Interviewer: What is the target?

Designer: A CdiI immunity protein domain-containing protein from Alphaproteobacteria, possibly just one domain of it.

Interviewer: The target sequence is: MTVRERALDMLYLLSLSREEQAEFFPSWVPFPSEIAVDNEFIAKDLLSAASDGLDEGRTNLADFAELIAIDAMFALAPPEADLWANAPKDWLWLDEAIRAVAKRAVERLNIGPRRINENTTWVPGG

The starting design, a 73-residue minibinder, is: MKIFRSRKPNRAQITLDNNEDLARDIIDAVAGLPIGFARFQFFPDGIPLKVKLSPGSSIEEVVRIVERIAEKY

This is the structural model for those sequences.
Amino acid sequence: MTVRERALDMLYLLSLSREEQAEFFPSWVPFPSEIAVDNEFIAKDLLSAASDGLDEGRTNLADFAELIAIDAMFALAPPEADLWANAPKDWLWLDEAIRAVAKRAVERLNIGPRRINENTTWVPGG
Amino acid sequence: MKIFRSRKPNRAQITLDNNEDLARDIIDAVAGLPIGFARFQFFPDGIPLKVKLSPGSSIEEVVRIVERIAEKY
């Protein structure tokens, strides 16, 4: 899967309500943290491709700059923040801000519904 | 094989070549470890394996196991 397609999937997922996001994950998965980790990995790949001087990489970084910003926003919340719970309260303002940034990107890029985690195999811990 | 460690101390991604036998061997080895959970996807261009470790577990230990298995291929 290309970095561009992963970025489109991530923006779509980030734009959804917590209830909608949860539907893409097994019930035992801490999905708020998994989303943030996935966003972190995509942000790194976007920056790396642009840094390597590829024209496509620089275009993708510009198109998906919101994922860079959202990664920085996730980094504001410490491990004990209720942003990482299924229903945030004290950190709801950041959850809403992240979603608003994602929704703006979804509108700008005209992102339609995406197939999230369809090909994922989950290995529960022992 | 490429390894990316998350800012979160118990999370990492290991990107493997798309080799079905390699992936199966690594899945079996990882499932035998005291990890929180793992997930992966099969893509033509590679297999991202993402792990959440249990407290007290080491990403270095997971890396060593994956590297040892990959040496067979």

Where does it sit?

Designer: Its third strand pairs with the target's T121 to G125, while neighboring strands and a loop cover a helical face bearing the target's E34, V37, D38, E40 and F41. All structures and binding outcomes here are computed predictions, with nothing measured.

Interviewer: With the starting design as the current lead, would I regret ordering the candidate F40R?

Designer: Probably; predicted binding gets far worse. The binder's F40, in strand 3, pairs backbones with the target's T121 and rests against T121 and V123. Arginine yields no reliable pose, perhaps because its charge suits this largely nonpolar spot poorly.

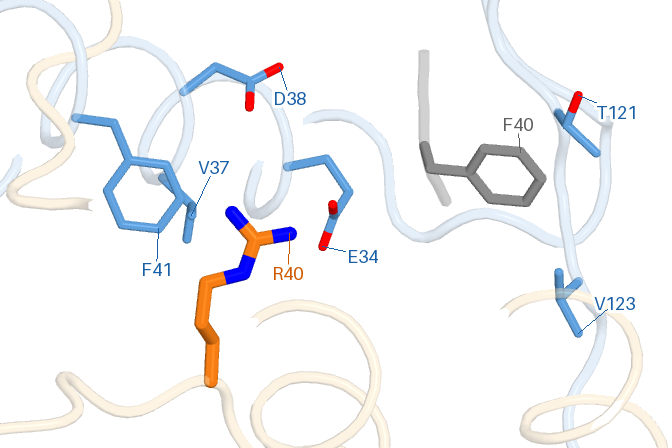
F40R overlaid on the earlier pose near the target's T121 and V123, with the old side chain gray, the new one orange and target residues blue. Only one of the repeated predictions is pictured each time, with dashes for its possible hydrogen bonds; the text counts only contacts that most of the models share.

Interviewer: Briefly, how does Q13V change binding?

Designer: It leaves predicted binding about as is. Glutamine and valine at this strand 2 position both lean on the target's F41, so the amide seems dispensable. The lead stays.

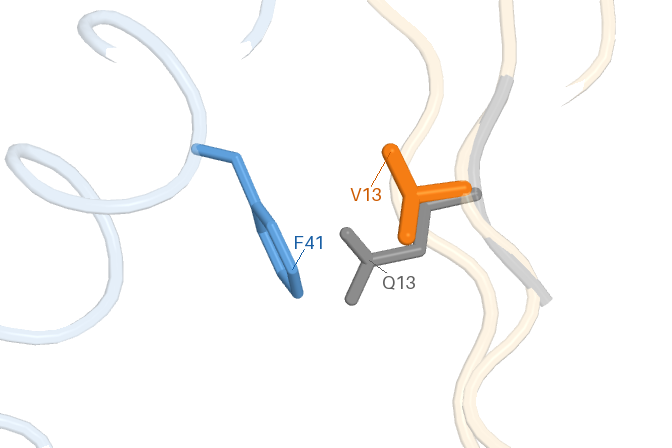
Q13V beside the target's F41.

Interviewer: What is the expected effect of I27V+F37Y+F40L?

Designer: It is expected to diminish binding. The binder's helix position 27 only grazes the target either way. In strand 3, Y37 keeps phenylalanine's contacts with the target's W28, P30, E34 and P124 and adds a hydrogen bond to E34. The binder's L40 keeps the backbone pairing but loses side-chain contact with the target's T121 and V123. No single change can be blamed.

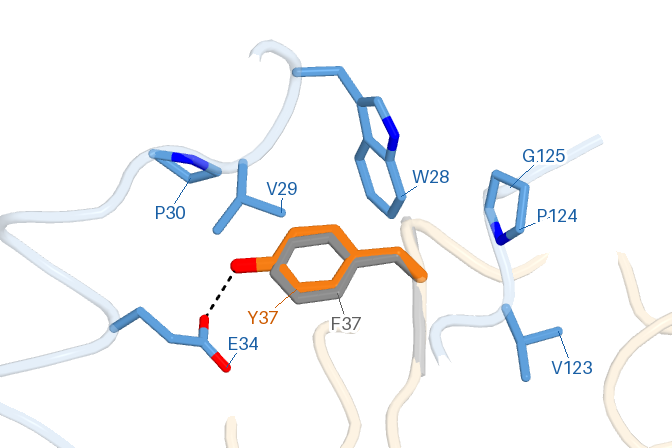
F37Y among the target's W28, P30, E34 and P124.

Interviewer: Is R7L one I'd regret?

Designer: Probably; modelled binding gets worse. From a binder loop, R7 forms salt bridges with the target's E40 and D71. Leucine retains only the backbone hydrogen bond to E40, suggesting this acidic patch wants a positive partner.

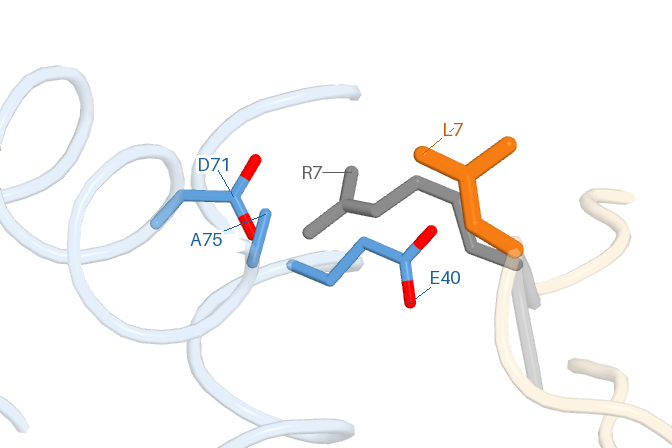
R7L near the target's E40, D71 and A75.

Interviewer: What does K8F+F37Y+R39L do?

Designer: It erodes predicted binding. The binder's loop residue F8 adds the target's A36 to lysine's contacts with S33, V37 and W84, and the binder's Y37 again hydrogen-bonds to the target's E34. In strand 3, however, L39 gives up arginine's salt bridges to the target's E34 and D38. That is a plausible cost, though it isn't isolated.

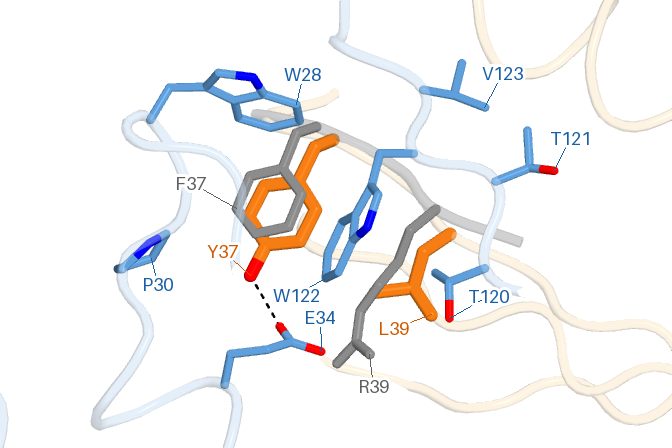
F37Y and R39L with the target's W28, P30, E34, T120 and W122.

Interviewer: What should I expect from R39F?

Designer: Greatly diminished binding, with no dependable pose predicted. The binder's R39 lies along the target's T120 and W122 while its charged tip reaches E34 and D38. A rigid, neutral ring presumably cannot do both jobs.

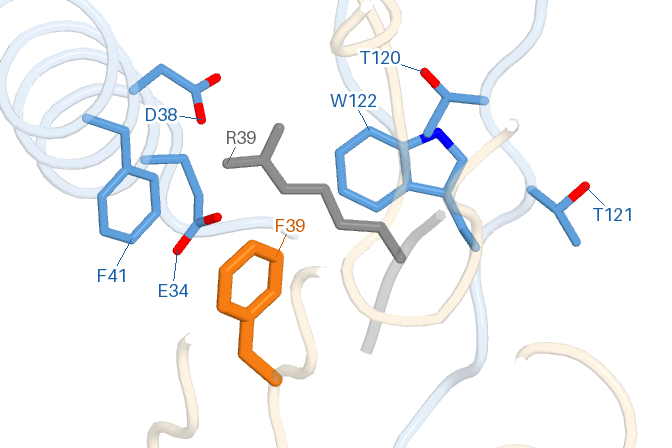
R39F overlaid on the earlier pose, near the target's E34, D38, T120 and W122.

Interviewer: Would I regret R11H+Q13I+F40L?

Designer: No, it improves predicted binding and becomes the current lead. In strand 2, H11 replaces a salt bridge to the target's E34 with a hydrogen bond, and I13 maintains contact with the target's F41. The binder's L40 again keeps just its backbone pairing, while its F42 gains a backbone bond to the target's N119 and its R39 loses the bridge to E34. Longer strand pairing may help, but that bond also appears with I27V+F37Y+F40L, so the credit stays with the group.

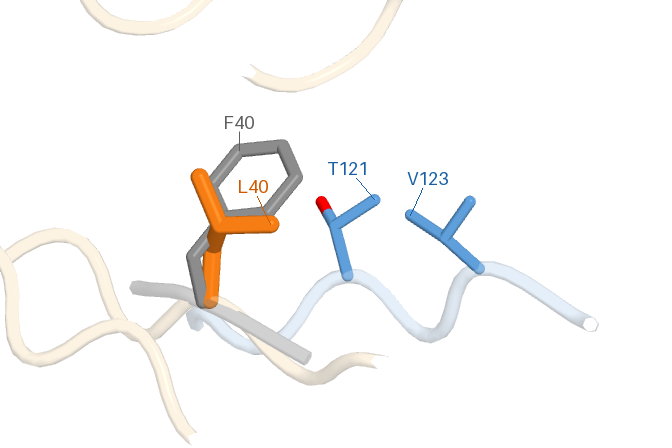
F40L beside the target's T121 and V123.

Interviewer: What does R39H do to this lead?

Designer: It sharply erodes predicted binding. Histidine still touches the target's T120 and W122, but the salt bridge to D38 disappears. Leucine, phenylalanine and histidine all lack arginine's reach and dependable charge, which likely matter here.

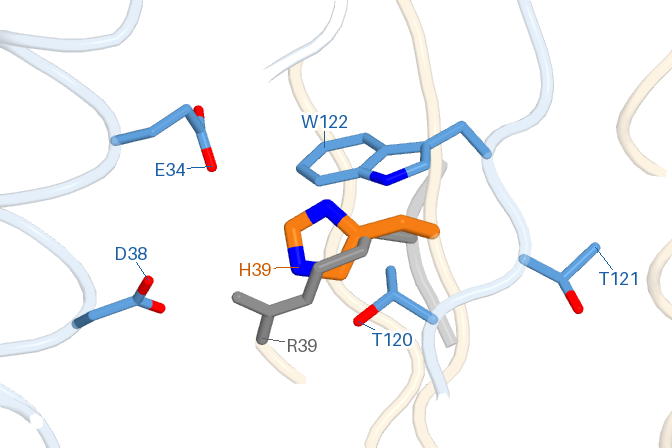
R39H near the target's E34, D38, T120 and W122.

Interviewer: And the expected effect of F42W?

Designer: Essentially none, so the lead is unchanged. Tryptophan preserves strand 3's backbone bond to the target's N119, adds side-chain contact there and hydrogen-bonds to T121. Those additions bring no clear predicted benefit.

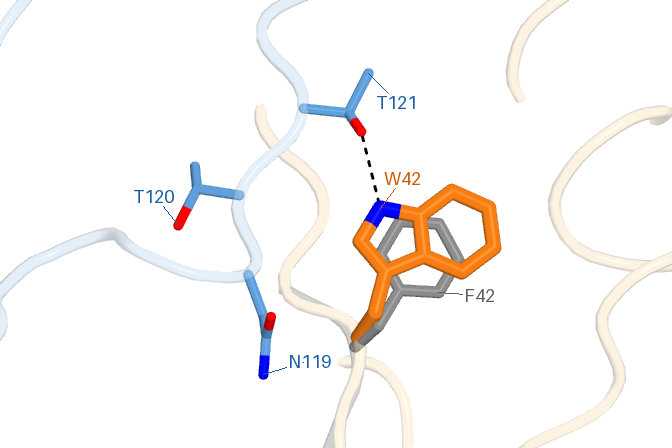
F42W alongside the target's N119, T120 and T121.

Interviewer: Would ordering D45P be a cause for regret?

Designer: Probably; computed binding gets worse. The binder's loop residue D45 hydrogen-bonds to the backbone of the target's M1, whereas proline makes no lasting contact. The binder's K50 also loses hold of the target's E34 and V37, so proline's rigidity may disturb more than the loop.

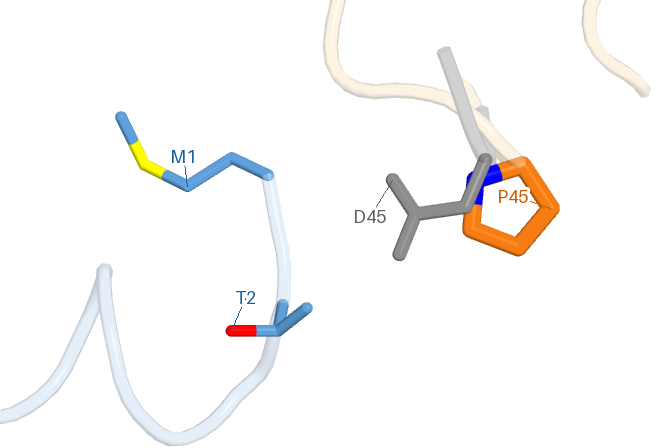
D45P near the target's M1 and T2.

Interviewer: How does G36E change things?

Designer: It boosts predicted binding and joins the current lead. Both residues, in strand 3, pair backbones with the target's G125, and the new side chain adds no contact. Elsewhere, the binder's K2 gains a salt bridge to the target's D45, though it also nears the like-charged K44. The local contacts don't explain the gain; replacing flexible glycine might steady the strand.

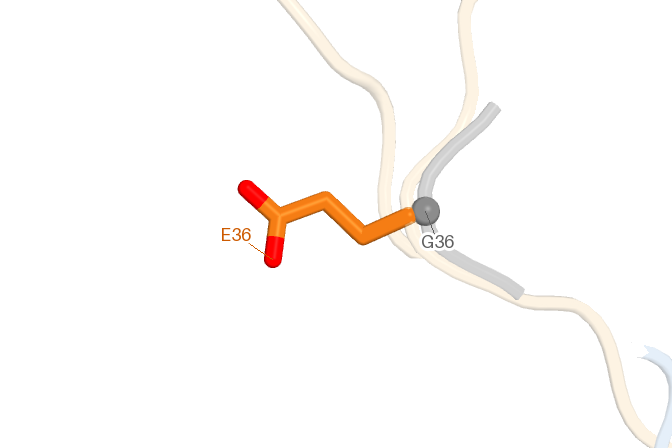
G36E, with no target residue close enough to be drawn.

Interviewer: What is expected of F4Y+R7Y+E36V?

Designer: Diminished binding is predicted. In strand 1, Y4 stays against the target's F41 and K44 but loses E40. The binder's V36 retains its backbone pairing. Its Y7 hydrogen-bonds to the target's D71 but forfeits the salt bridges to E40 and D71. That echoes R7L, although the other changes could contribute.

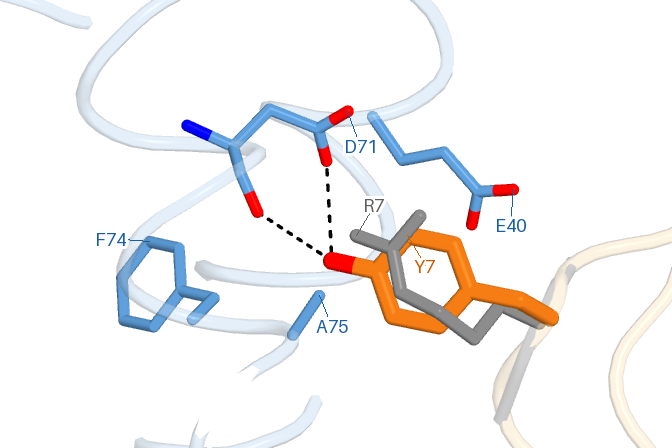
R7Y with the target's E40, D71, F74 and A75.

Interviewer: Is K50R something I'd regret ordering?

Designer: Probably; predicted binding gets worse. From strand 4, the binder's K50 bridges the target's E34 and D38 and hydrogen-bonds to E34's backbone. Arginine keeps the E34 bridge and contact with V37 but loses the rest. Its broader tip may fit less well despite the same charge.

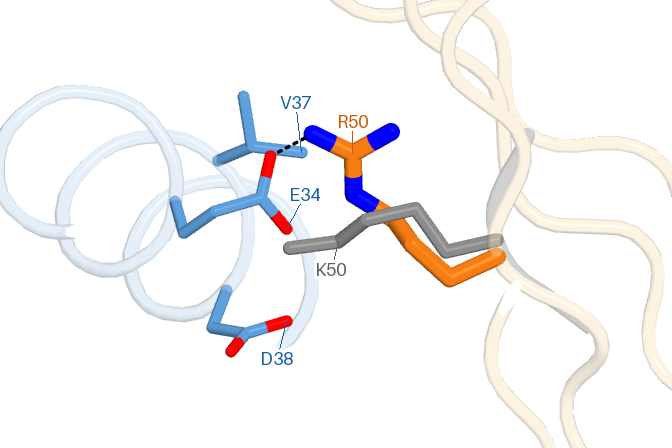
K50R facing the target's E34, V37 and D38.

Interviewer: Briefly, what does S6K do?

Designer: It erodes modelled binding. The binder's loop residue S6 hydrogen-bonds to the target's E40 and nestles against V37, while lysine merely brushes E40. A short polar side chain seems to suit this spot better than a long positive one, even beside an acid.

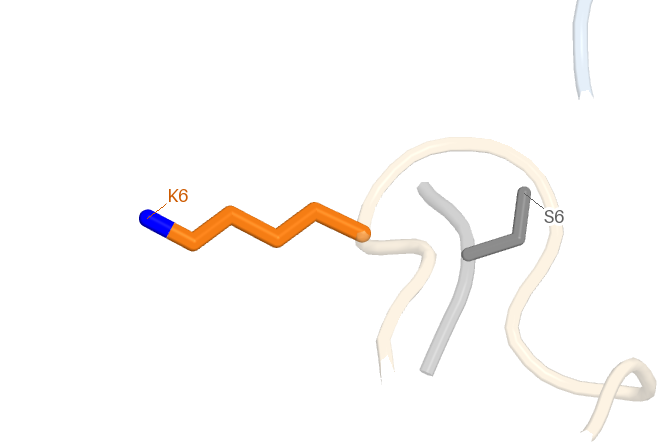
S6K with the old binder overlaid on the new pose and no target residue close enough to be drawn.

Interviewer: What is the expected effect of T15V+E36G+F37H?

Designer: It is expected to diminish binding greatly. In strand 2, V15 sits more firmly against the target's F41. The binder's H37 gains a hydrogen bond to the target's E34 but loses contact with W122, and restoring glycine at 36 undoes an earlier gain. Both strand 3 changes are suspects, with their shares unknown.

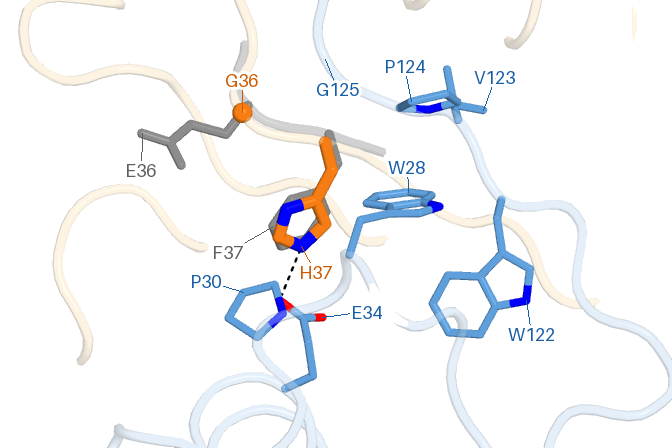
F37H and E36G near the target's W28, P30, E34, W122 and G125.

Interviewer: Would I regret I27V+D45S+K50R?

Designer: Probably; predicted binding gets far worse. The binder's V27 still touches the target's V123, but its S45 loses the hydrogen bond to the target's M1. This time the binder's R50 keeps all of lysine's contacts, so lost bonds are an uncertain explanation for arginine's cost. The M1 loss recalls D45P, without being isolated.

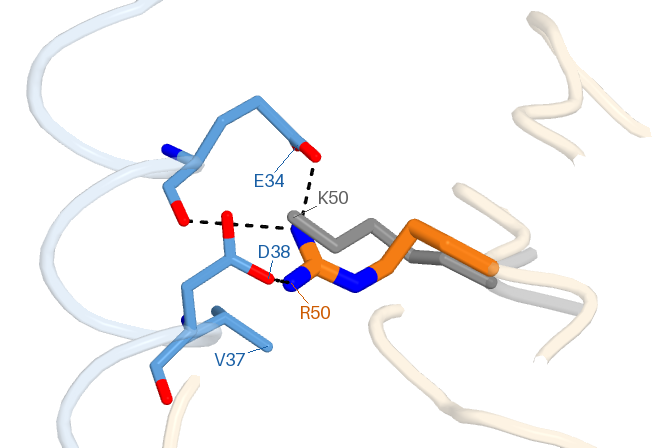
K50R beside the target's E34, V37 and D38.

Interviewer: How does S6K+I13M+K50Y change binding?

Designer: It erodes predicted binding. The binder's K6 again loses the hydrogen bond to the target's E40, while its M13 stays against the target's F41. Its Y50 spreads over the target's E34, V37, D38 and F41 and hydrogen-bonds to E34, but forms no salt bridges. S6K is unfavorable alone, so the other changes are hard to judge.

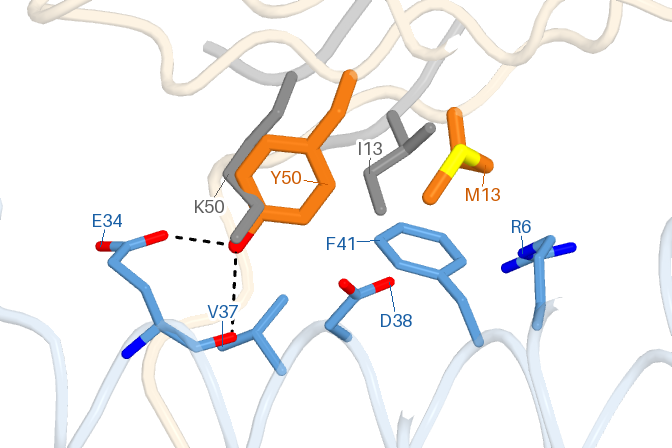
K50Y and I13M near the target's E34, V37, D38 and F41.

Interviewer: Which design is best overall?

Designer: The one carrying R11H+Q13I+G36E+F40L, predicted to bind far better than the start. Its sequence is: MKIFRSRKPNHAIITLDNNEDLARDIIDAVAGLPIEFARLQFFPDGIPLKVKLSPGSSIEEVVRIVERIAEKY

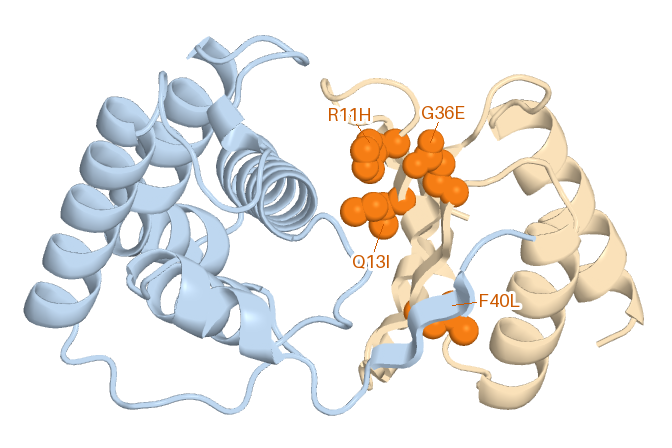
The final complex, with the target pale blue, the binder pale orange and side chains that differ from the start as orange spheres.

Interviewer: So what does this target want from a binder?

Designer: The predictions favor a strand paired along the target's N119 to G125. On that binder strand, they favor glutamate over glycine at 36, phenylalanine at 37 against the target's W28 and P30, and a nonpolar residue at 40. Extra bulk at 42 earns nothing clear.

They also favor particular positive side chains facing the target's acids: the binder's R39 at D38, its R7 at E40 and D71, and its K50 at E34 and D38. Short polar residues serve in the loops, with the binder's S6 bonding to the target's E40 and its D45 to the target's M1. The binder's F4 and I13 cover the target's F41, with some latitude at 13. Its H11 meets the target's E34, though its own contribution is untested.

The predictions argue against arginine at binder position 40, lysine at 6, proline at 45, replacing R7 or R39 with neutral residues, and treating arginine as interchangeable with lysine at 50.